User: The target is the Pathogenicity locus protein from Bacillus weihaiensis, possibly one domain of it. The site pairs helical residues E65, S104, C105, V106, D108, Q109, W126, Y127, T130, R133, K134, R137, M138, W151 and Y152 with loop residues W101, D103, Y142, P143, D144, R146 and T148. The binder is a nanobody, numbered straight along its chain rather than by an antibody scheme.
Target sequence: MKNKTPKLPLSQEQKSLLRKKKMKICDIHRLHIEEIQEIFSLTIEEAKTLKGLASFQAIPSIGYELAYKMVHLLGFYRVDQLRMKKWPDVFQQLEQTLGCWTDSCVEDQIICIIHHVNNPDSEKVWYDFTQERKEYRMKHGYPDTRPTMPWYEK
Starting binder sequence: QVQLVESGGGLVQAGGSLRLSCAASGFNSSVWRMEWYRQAPGKEREGVAGISDSGHGTRYADSVKGRFTISRDNAKNTVYLQMNSLKPEDTAVYYCNVEVERPRRGSRDYWGQGTQVTVSA

This is the structural model for those sequences.
């Protein structure tokens, strides 16, 4: 995994606690939830949120906006929760939760996340999956239940 | 009736800069993803940079990272490619590609006619 610094909702006091422990913001995703609770004096739910946001952003090319969707809209707080999931199902779940269909880059990023769940050492980025998405949707289309409202009209 | 008009190409010395524009029209919606491709003589067309519908996702080919910046203006349906520190190997015809989402079927690609960029030594 790259050592990029995720965007996280940390106060200056929380950043100071990391420095006291000689830890970087990019190290948070490696901590267990209980460790996050202890270091920051957080509730379990706050620690789950922070763990999830950090963990998804540790994936190459995955930023805060998609991490937010995974954590706050879909309720995933550990990457391994996705091990048994297939990307078309996760993308469908996201669009059902949003109530709208969303742009193809979001779909490509979901594919990227699922790829990294099963290939932790991969350096592939979300745009490496654009061709796979196009081929899949050319062959299978989208479910009949796909929301008809576009994201830009919500 | 989708139309794509590239502009901003030209002749520039190595180390120079150019800004390409791709103006898109003829959409019934603003749901589109735009990418720049380039094709040098005798080579296959290659992806250079891309930007998502929302503007939050960008990508760059390794050969242009740090030198090129893609951006978009949704009000004008226009995507820009700022090309800095140009090298002779950047010489190519640059094409914009628009991917238009279709809710039931997969996306559809549209291509512009291209604009020539020539970088002299």
């Amino acid at each position: 995994m790259k050592n990029k610094t995720p965007k996280l909702p940390l106060s200056q006091e929380q950043k100071s606690l990391l420095r006291k422990k000689k830890m970087k913001i990019c190290d948070i995703h490696r901590l267990h939830i209980e460790e996050i609770q202890e270091i920051f004096s957080l509730t379990i739910e706050e620690a789950k949120t922070l763990k999830g946001l950090a963990s998804f952003q540790a994936i190459p090319s995955i930023g805060y906006e998609l991490a937010y969707k995974m954590v706050h809209l879909l309720g995933f707080y550990r990457v391994d929760q996705l091990r048994m999931k297939k990307w078309p199902d996760v993308f469908q779940q996201l669009e059902q939760t949003l109530g709208c269909w969303t742009d193809s880059c979001v779909e490509d990023q979901i594919i990227c996340i699922i790829h990294h769940v099963n290939n932790p050492d991969s350096e592939k980025v979300w745009y490496d999956f654009t061709q796979e998405r196009k081929e899949y949707r050319m062959k299978h289309g989208y479910p009949d239940t796909r929301p008809t409202m576009p994201w830009y009209e919500k | 009736q989708v139309q794509l008009v590239e502009s901003g190409g030209g002749l520039v010395q190595a180390g120079g800069s150019l800004r390409l524009s791709c103006a898109a029209s003829g959409f019934n919606s603003s749901v589109w993803r735009m990418e720049w491709y380039r094709q040098a003589p005798g080579k296959e067309r290659e992806g250079v940079a891309g930007i998502s519908d929302s503007g939050h996702g960008t990508r760059y080919a390794d050969s242009v990272k740090g030198r090129f910046t893609i951006s978009r203006d949704n009000a004008k349906n226009t995507v820009y490619l700022q090309m800095n520190s140009l090298k002779p190997e950047d010489t190519a015809v640059y094409y914009c590609n628009v991917e238009v989402e279709r809710p039931r079927r997969g996306s559809r690609d549209y291509w512009g006619q291209g604009t020539q960029v020539t970088v002299s030594a």
What kind of evidence do we have?

Reply: Both the structures and the binding outcomes here are computed, not measured. The site mixes aromatic residues (W101, W126, Y127, W151, Y152) with a basic group (R133, K134, R137) and a few acids. The starting design has no reliable modelled pose, so its individual contacts can't be read. Each trial is compared with the working design, which changes only when a trial improves on it.

User: Trial 1 makes two CDR3 substitutions in the binder, E99->D and S107->Q. How does the pair fare?

Reply: E99->D with S107->Q scores below the working design, so neither is kept. D99 keeps the negative charge on a shorter side chain, while Q107 is longer than serine and still polar. Neither version has a pose firm enough to show what these residues touch, and the pair can't be separated.

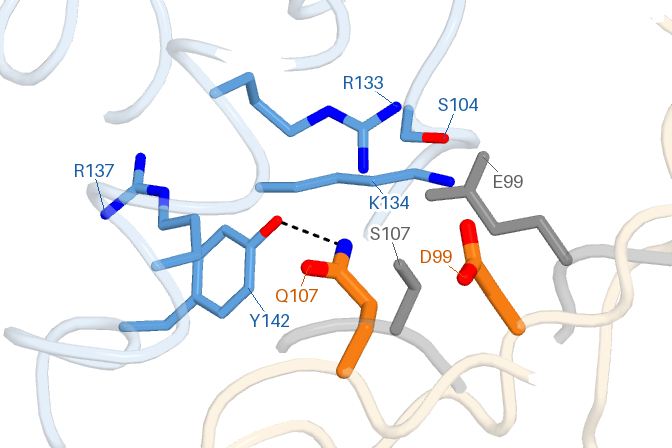
Trial 1, E99->D and S107->Q near target residues S104, R133 and K134, with the old side chains in gray, the new ones in orange and the target's residues in blue. Only one of the repeated predictions is pictured each time, with dashes for its possible hydrogen bonds; the text goes by what most predictions agree on, which may be fewer bonds.

User: Trial 2 starts from the same design and changes S30->Y in CDR1, plus R102->D and R104->M in CDR3. What happens?

Reply: The S30->Y, R102->D and R104->M variant is expected to be a weaker binder, and the working design stands. Together the CDR3 changes remove two positive charges and add a negative one, while Y30 brings an aromatic ring to CDR1. With no trustworthy pose before or after, the contacts can't say which of the three does the damage.

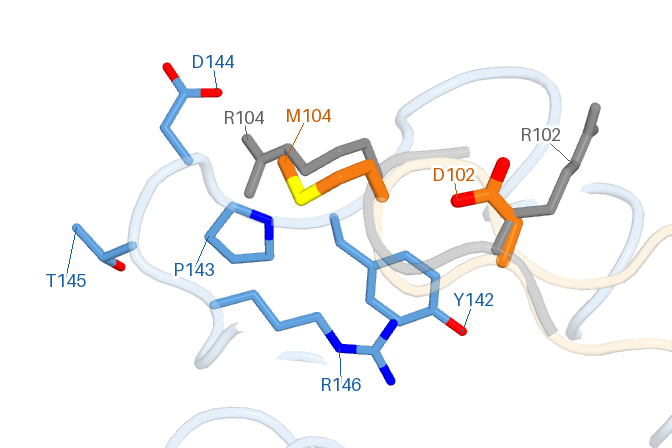
Trial 2, R102->D and R104->M beside target residues Y142, D144 and R146.

User: Trial 3 puts S52->Y in CDR2 together with E99->Y and P103->D in CDR3. Is that a better mix?

Reply: No: S52->Y, E99->Y and P103->D together are less likely to bind, by the model, and are dropped. Two positions gain large aromatic rings, E99 gives up its charge, and P103 trades a nonpolar ring for an acid. The modelled contacts are too uncertain to explain the loss or share it out.

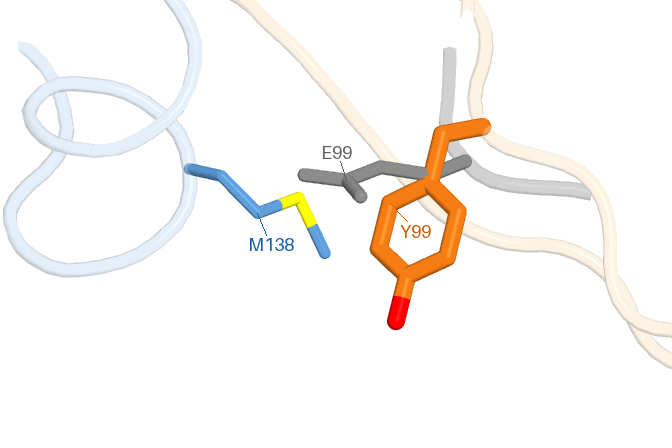
Trial 3, E99->Y near target residue M138, with the old binder laid onto the new pose.

User: Trial 4 combines S30->V in CDR1 with E101->F and S107->T in CDR3. What does the prediction say?

Reply: S30->V, E101->F and S107->T are inferior by the score as a set, and the working design doesn't change. The largest chemical shift is at 101, where an acid becomes a nonpolar aromatic; T107 stays small and polar. That contrast doesn't convict F101, because the three arrive together and neither pose is dependable.

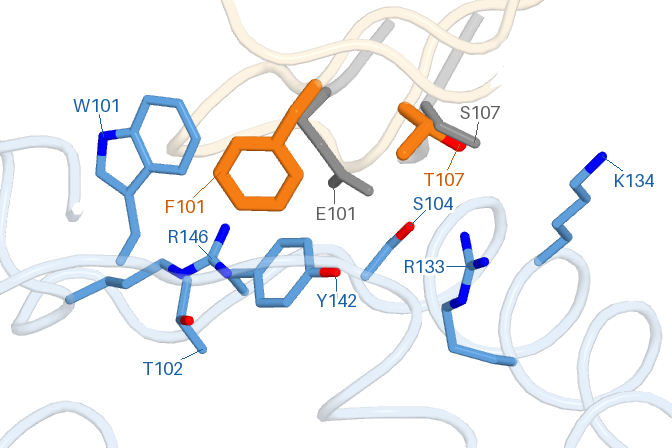
Trial 4, E101->F and S107->T near target residues W101, S104, R133 and K134.

User: Trial 5 changes one CDR1 residue, V31->T. Does it matter?

Reply: V31->T is predicted to be harmless, scoring about level with the working design, which keeps V31. Threonine is close to valine in size but carries a hydroxyl. A plausible inference is that this position tolerates modest added polarity, although no confident contact is available to test that.

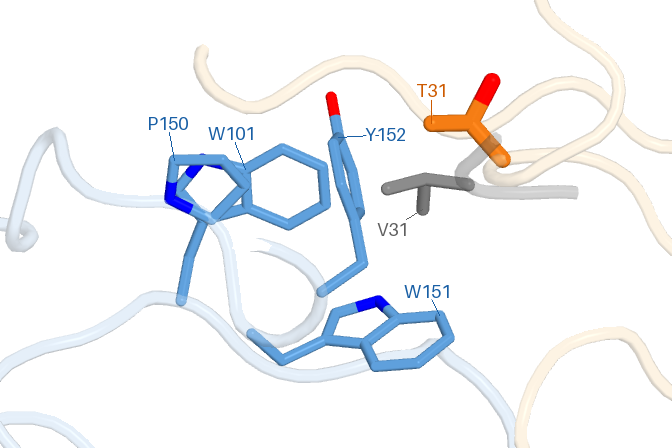
Trial 5, V31->T near target residues W101, W151 and Y152.

User: Trial 6 uses V31->T again, now with D53->Y in CDR2 and S107->D in CDR3. Does the combination change the picture?

Reply: V31->T, D53->Y and S107->D together score below the working design and aren't adopted. Since V31->T alone is nearly neutral, the loss more likely comes from D53->Y, S107->D or the way the changes combine. Y53 swaps an acid for a bulky aromatic, and D107 adds a negative charge, but no settled pose shows how either meets the target.

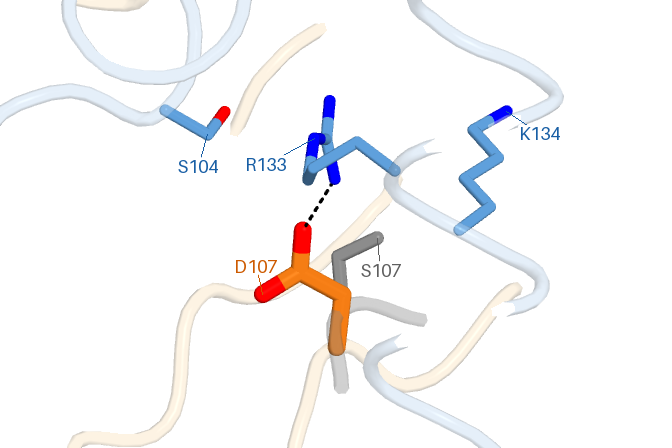
Trial 6, S107->D near target residues S104, R133 and K134.

User: Trial 7 isolates CDR3 position 99 with E99->T. What does that single substitution do?

Reply: E99->T is predicted to be harmful, so E99 stays. Threonine is shorter and uncharged. The likely reason is the lost negative charge near the target's basic R133 and K134, though this remains an inference because neither version has a confident pose.

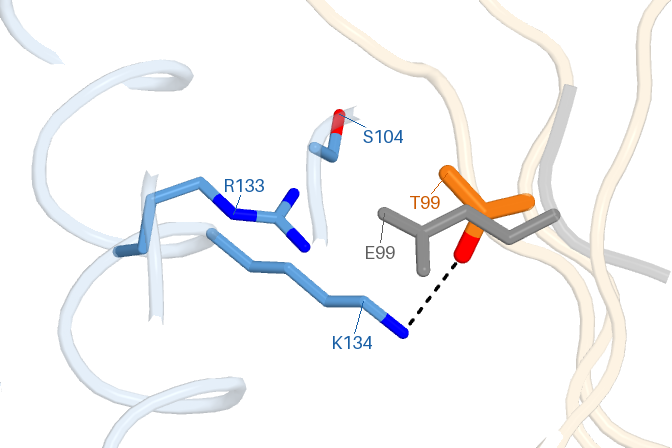
Trial 7, E99->T near target residues S104, R133 and K134.

User: Trial 8 returns to CDR2 position 53, this time with D53->P alone. How does it compare?

Reply: D53->P is superior by the score, and by a wide margin, so P53 joins the working design. The model now settles on a confident pose in which P53 rests against the target's D103 and W151. Replacing an acid near acidic D103 with a compact nonpolar residue that suits W151 may explain the gain. Removing the charge may not be enough by itself, since D53->Y also does so within a losing set.

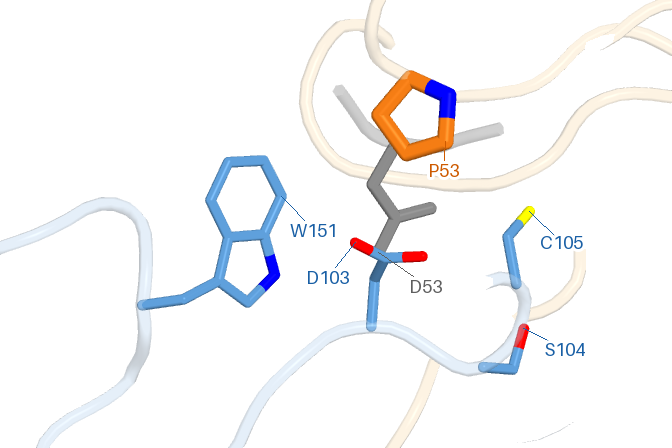
Trial 8, D53->P beside target residues D103, C105 and W151.

User: With P53 in place, trial 9 changes D109->R near the end of CDR3. What is the effect?

Reply: D109->R is expected to be a much weaker binder and is rejected. In the working design, D109 forms a salt bridge with the target's K134. Arginine reverses that charge, so repulsion from K134 is the probable cause; the variant no longer has a dependable pose.

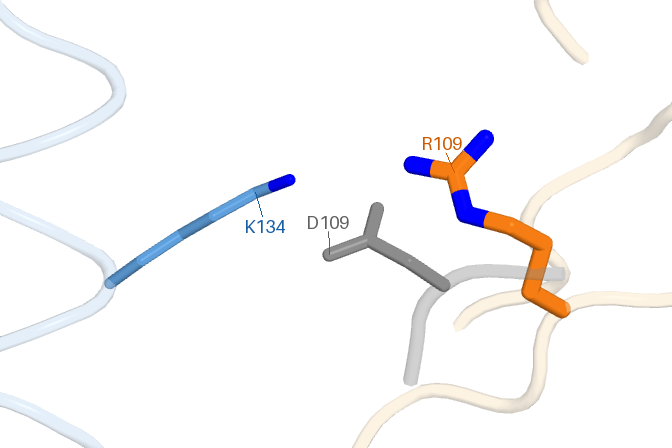
Trial 9, D109->R facing target residue K134.

User: Trial 10 tries a tiny change in CDR2, G50->A. Can one methyl group matter?

Reply: By the model it can: G50->A scores far below the working design, and G50 is retained. Yet neither G50 nor A50 makes a steady contact with the target, so the contacts leave this large drop unexplained.

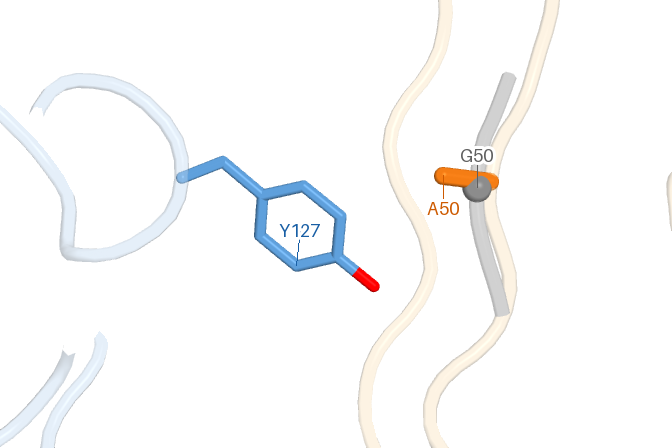
Trial 10, G50->A near target residue Y127.

User: Trial 11 changes G50->L in CDR2 along with E101->D and G106->P in CDR3. Where does that leave the design?

Reply: G50->L, E101->D and G106->P together are more likely to bind, by the model, and all three enter the working design. L50 gains nonpolar contact with the target's W126. D101 keeps E101's interactions: contact with W101, D103 and S104, and hydrogen bonds to S104's side chain and backbone. P106 lies against R137 and M138, where G106 had only marginal contact with R137 and Y142.

Elsewhere there are gains and losses. R59 now hydrogen-bonds to the backbone of S61, and R102's backbone to R146, while E99 loses its hydrogen bond to S104 and its contact with K134, and a backbone link between R104 and Y142 disappears. Added nonpolar contact from L50 and P106 may help, but the trial doesn't isolate either.

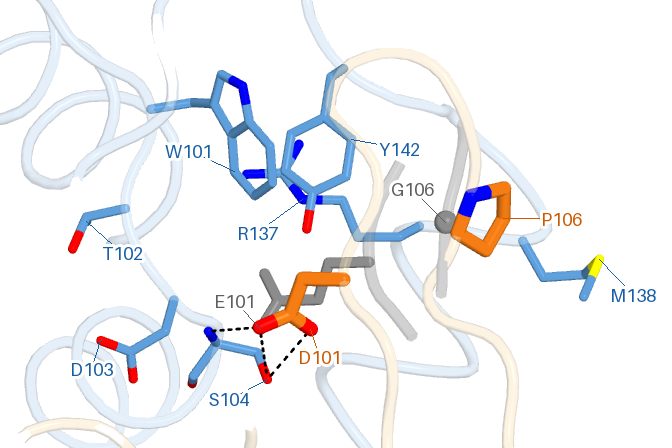
Trial 11, E101->D and G106->P near target residues W101, D103, S104, R137 and M138.

User: Trial 12 keeps L50 and adds S52->F in CDR2. Does another large nonpolar residue help?

Reply: With L50 present, S52->F is predicted to be harmful, so S52 stays for now. F52 does gain contact with C105, W126 and Y127, where S52 only grazed C105, and E99 gains a salt bridge with K134. In exchange, L50 loses W126, P53 loses D103, and R59 loses its hydrogen bond to S61's backbone. A reasonable inference is that L50 and F52 are too bulky to share the space around W126.

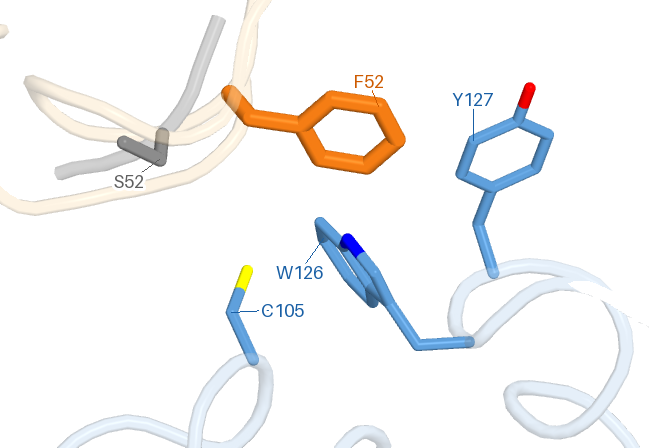
Trial 12, S52->F near target residues C105, W126 and Y127.

User: Trial 13 makes the same S52->F substitution but pairs it with L50->G. How does that version score?

Reply: S52->F with L50->G scores above the working design, and both are carried forward. F52 again meets C105, W126 and Y127, while G50 has no steady contact of its own. H56 also gains contact with C105, although R59 still loses its hydrogen bond to S61's backbone. Trial 12 differs only in keeping L50, so F52 appears to need the small residue at 50, probably for room.

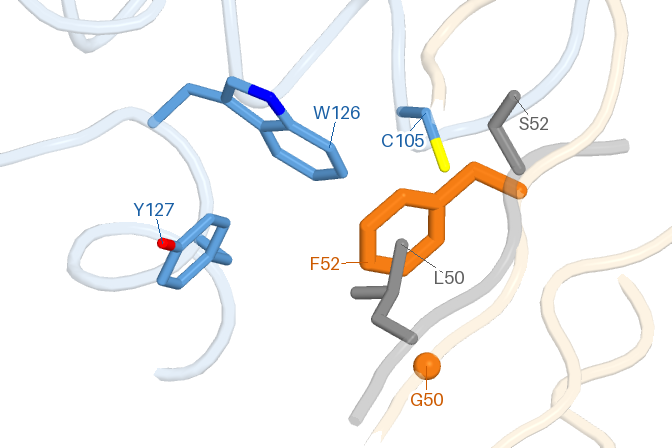
Trial 13, S52->F and L50->G near target residues C105, W126 and Y127.

User: Trial 14 changes R108->K in CDR3. Does the choice of basic residue matter?

Reply: R108->K leaves the score essentially unchanged, and the working design keeps R108. Neither side chain has a steady target contact, and both are positively charged, which fits the flat result.

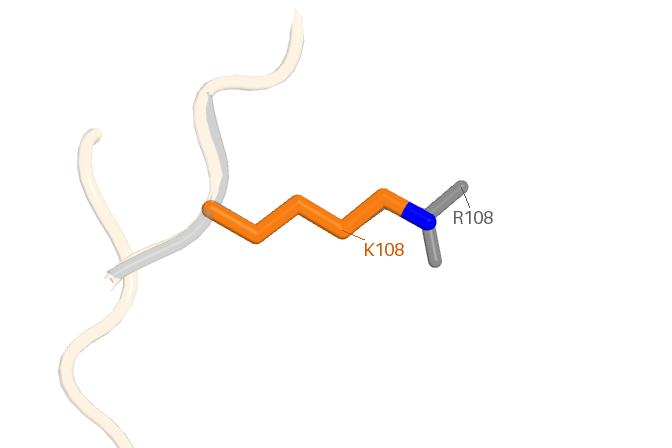
Trial 14, R108->K, with no target residue close enough to be drawn.

User: Trial 15 trims two side chains, S30->G in CDR1 and R105->G in CDR3. Is anything lost?

Reply: S30->G and R105->G together are predicted to be harmless, with no real advantage, so neither is adopted. Position 30 has no steady target contact before or after, and position 105 touches Y142 only marginally in both versions. Those side chains probably contribute little to binding.

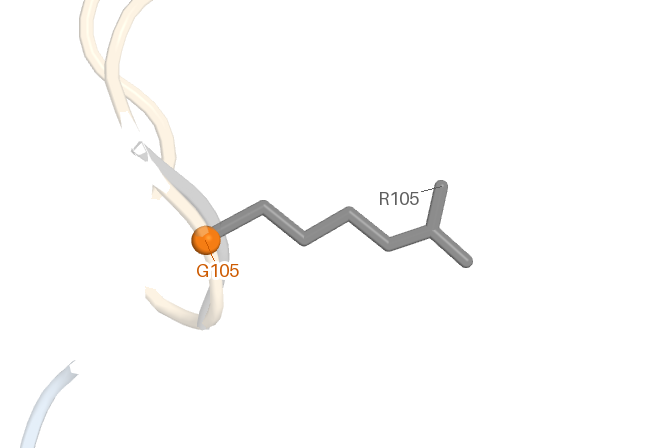
Trial 15, R105->G, with no target residue close enough to be drawn.

User: Trial 16 combines S29->F in CDR1 with V100->I and R108->K in CDR3. What comes of it?

Reply: S29->F, V100->I and R108->K together are inferior by the score, and the working design is unchanged. None of the three positions steadily contacts the target in either version. The visible damage is at R33, which loses its contact with C105, its salt bridge with D108 and its hydrogen bond to T130. Because R108->K alone is neutral, S29->F, V100->I or their combination is the likelier source, perhaps by disturbing R33 indirectly.

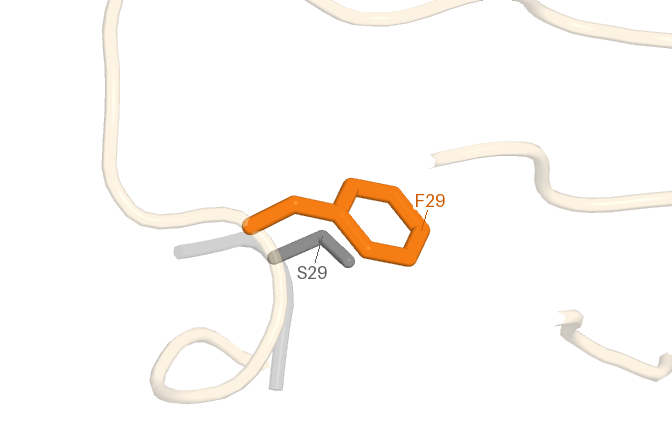
Trial 16, S29->F, with no target residue close enough to be drawn.

User: Which design comes out best overall, and what does its interface look like?

Reply: The best is the version from trial 13, which carries F52, P53, D101 and P106 relative to the start.
Best binder sequence: QVQLVESGGGLVQAGGSLRLSCAASGFNSSVWRMEWYRQAPGKEREGVAGIFPSGHGTRYADSVKGRFTISRDNAKNTVYLQMNSLKPEDTAVYYCNVEVDRPRRPSRDYWGQGTQVTVSA
It scores far above the starting design and has a confident predicted interface. In CDR1, V31 and W32 cover W151, Y152 and W101, while R33 pairs with D108 despite lying near like-charged R133. In CDR2, F52, P53, H56 and R59 cover C105, W126, Y127, D103 and W151. In CDR3, E99 pairs with R133 and D109 with K134.

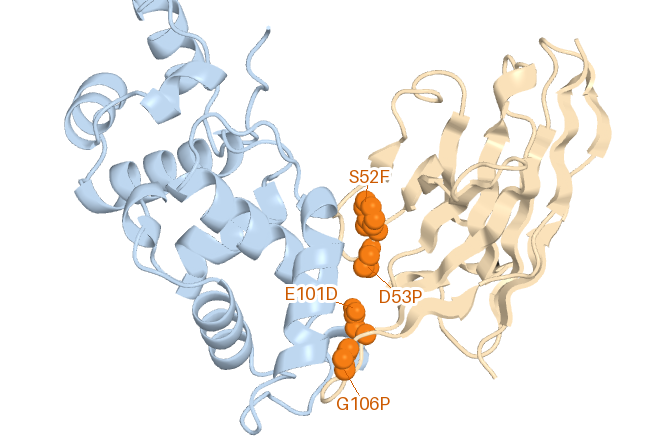
The whole final complex, with the target in pale blue, the binder in pale orange, and the side chains that differ from the start as orange spheres.

User: So what does this target want from a binder?

Reply: The predictions favor nonpolar or aromatic side chains against its aromatic surface, and acids opposite its basic residues. Position 53 has the clearest support: compact, nonpolar proline brings a large gain. Phenylalanine at 52 suits C105, W126 and Y127, but only with glycine at 50; leucine there spoils the benefit, and alanine scores badly even with serine at 52.

Keep an acid at 109 for K134, and glutamate at 99 near R133 and K134. Threonine at 99 loses ground alone, while aspartate and tyrosine there were tested only alongside other changes. Arginine at 33 is worth protecting for D108 and T130, though it was never varied directly.

Some advice is less certain. Aspartate at 101 preserves the contacts with S104, and proline at 106 adds contact with R137 and M138, but their separate effects are unknown. R104 hydrogen-bonds to the backbone of D144 and R146, and S107 to R133; replacements at both appear only in losing combinations. Position 31 accepts valine or threonine, and 108 accepts arginine or lysine. Glycines at 30 and 105 are tolerated together, so these four positions offer little obvious gain. Above all, avoid reversing the charge at 109 or crowding F52 from position 50.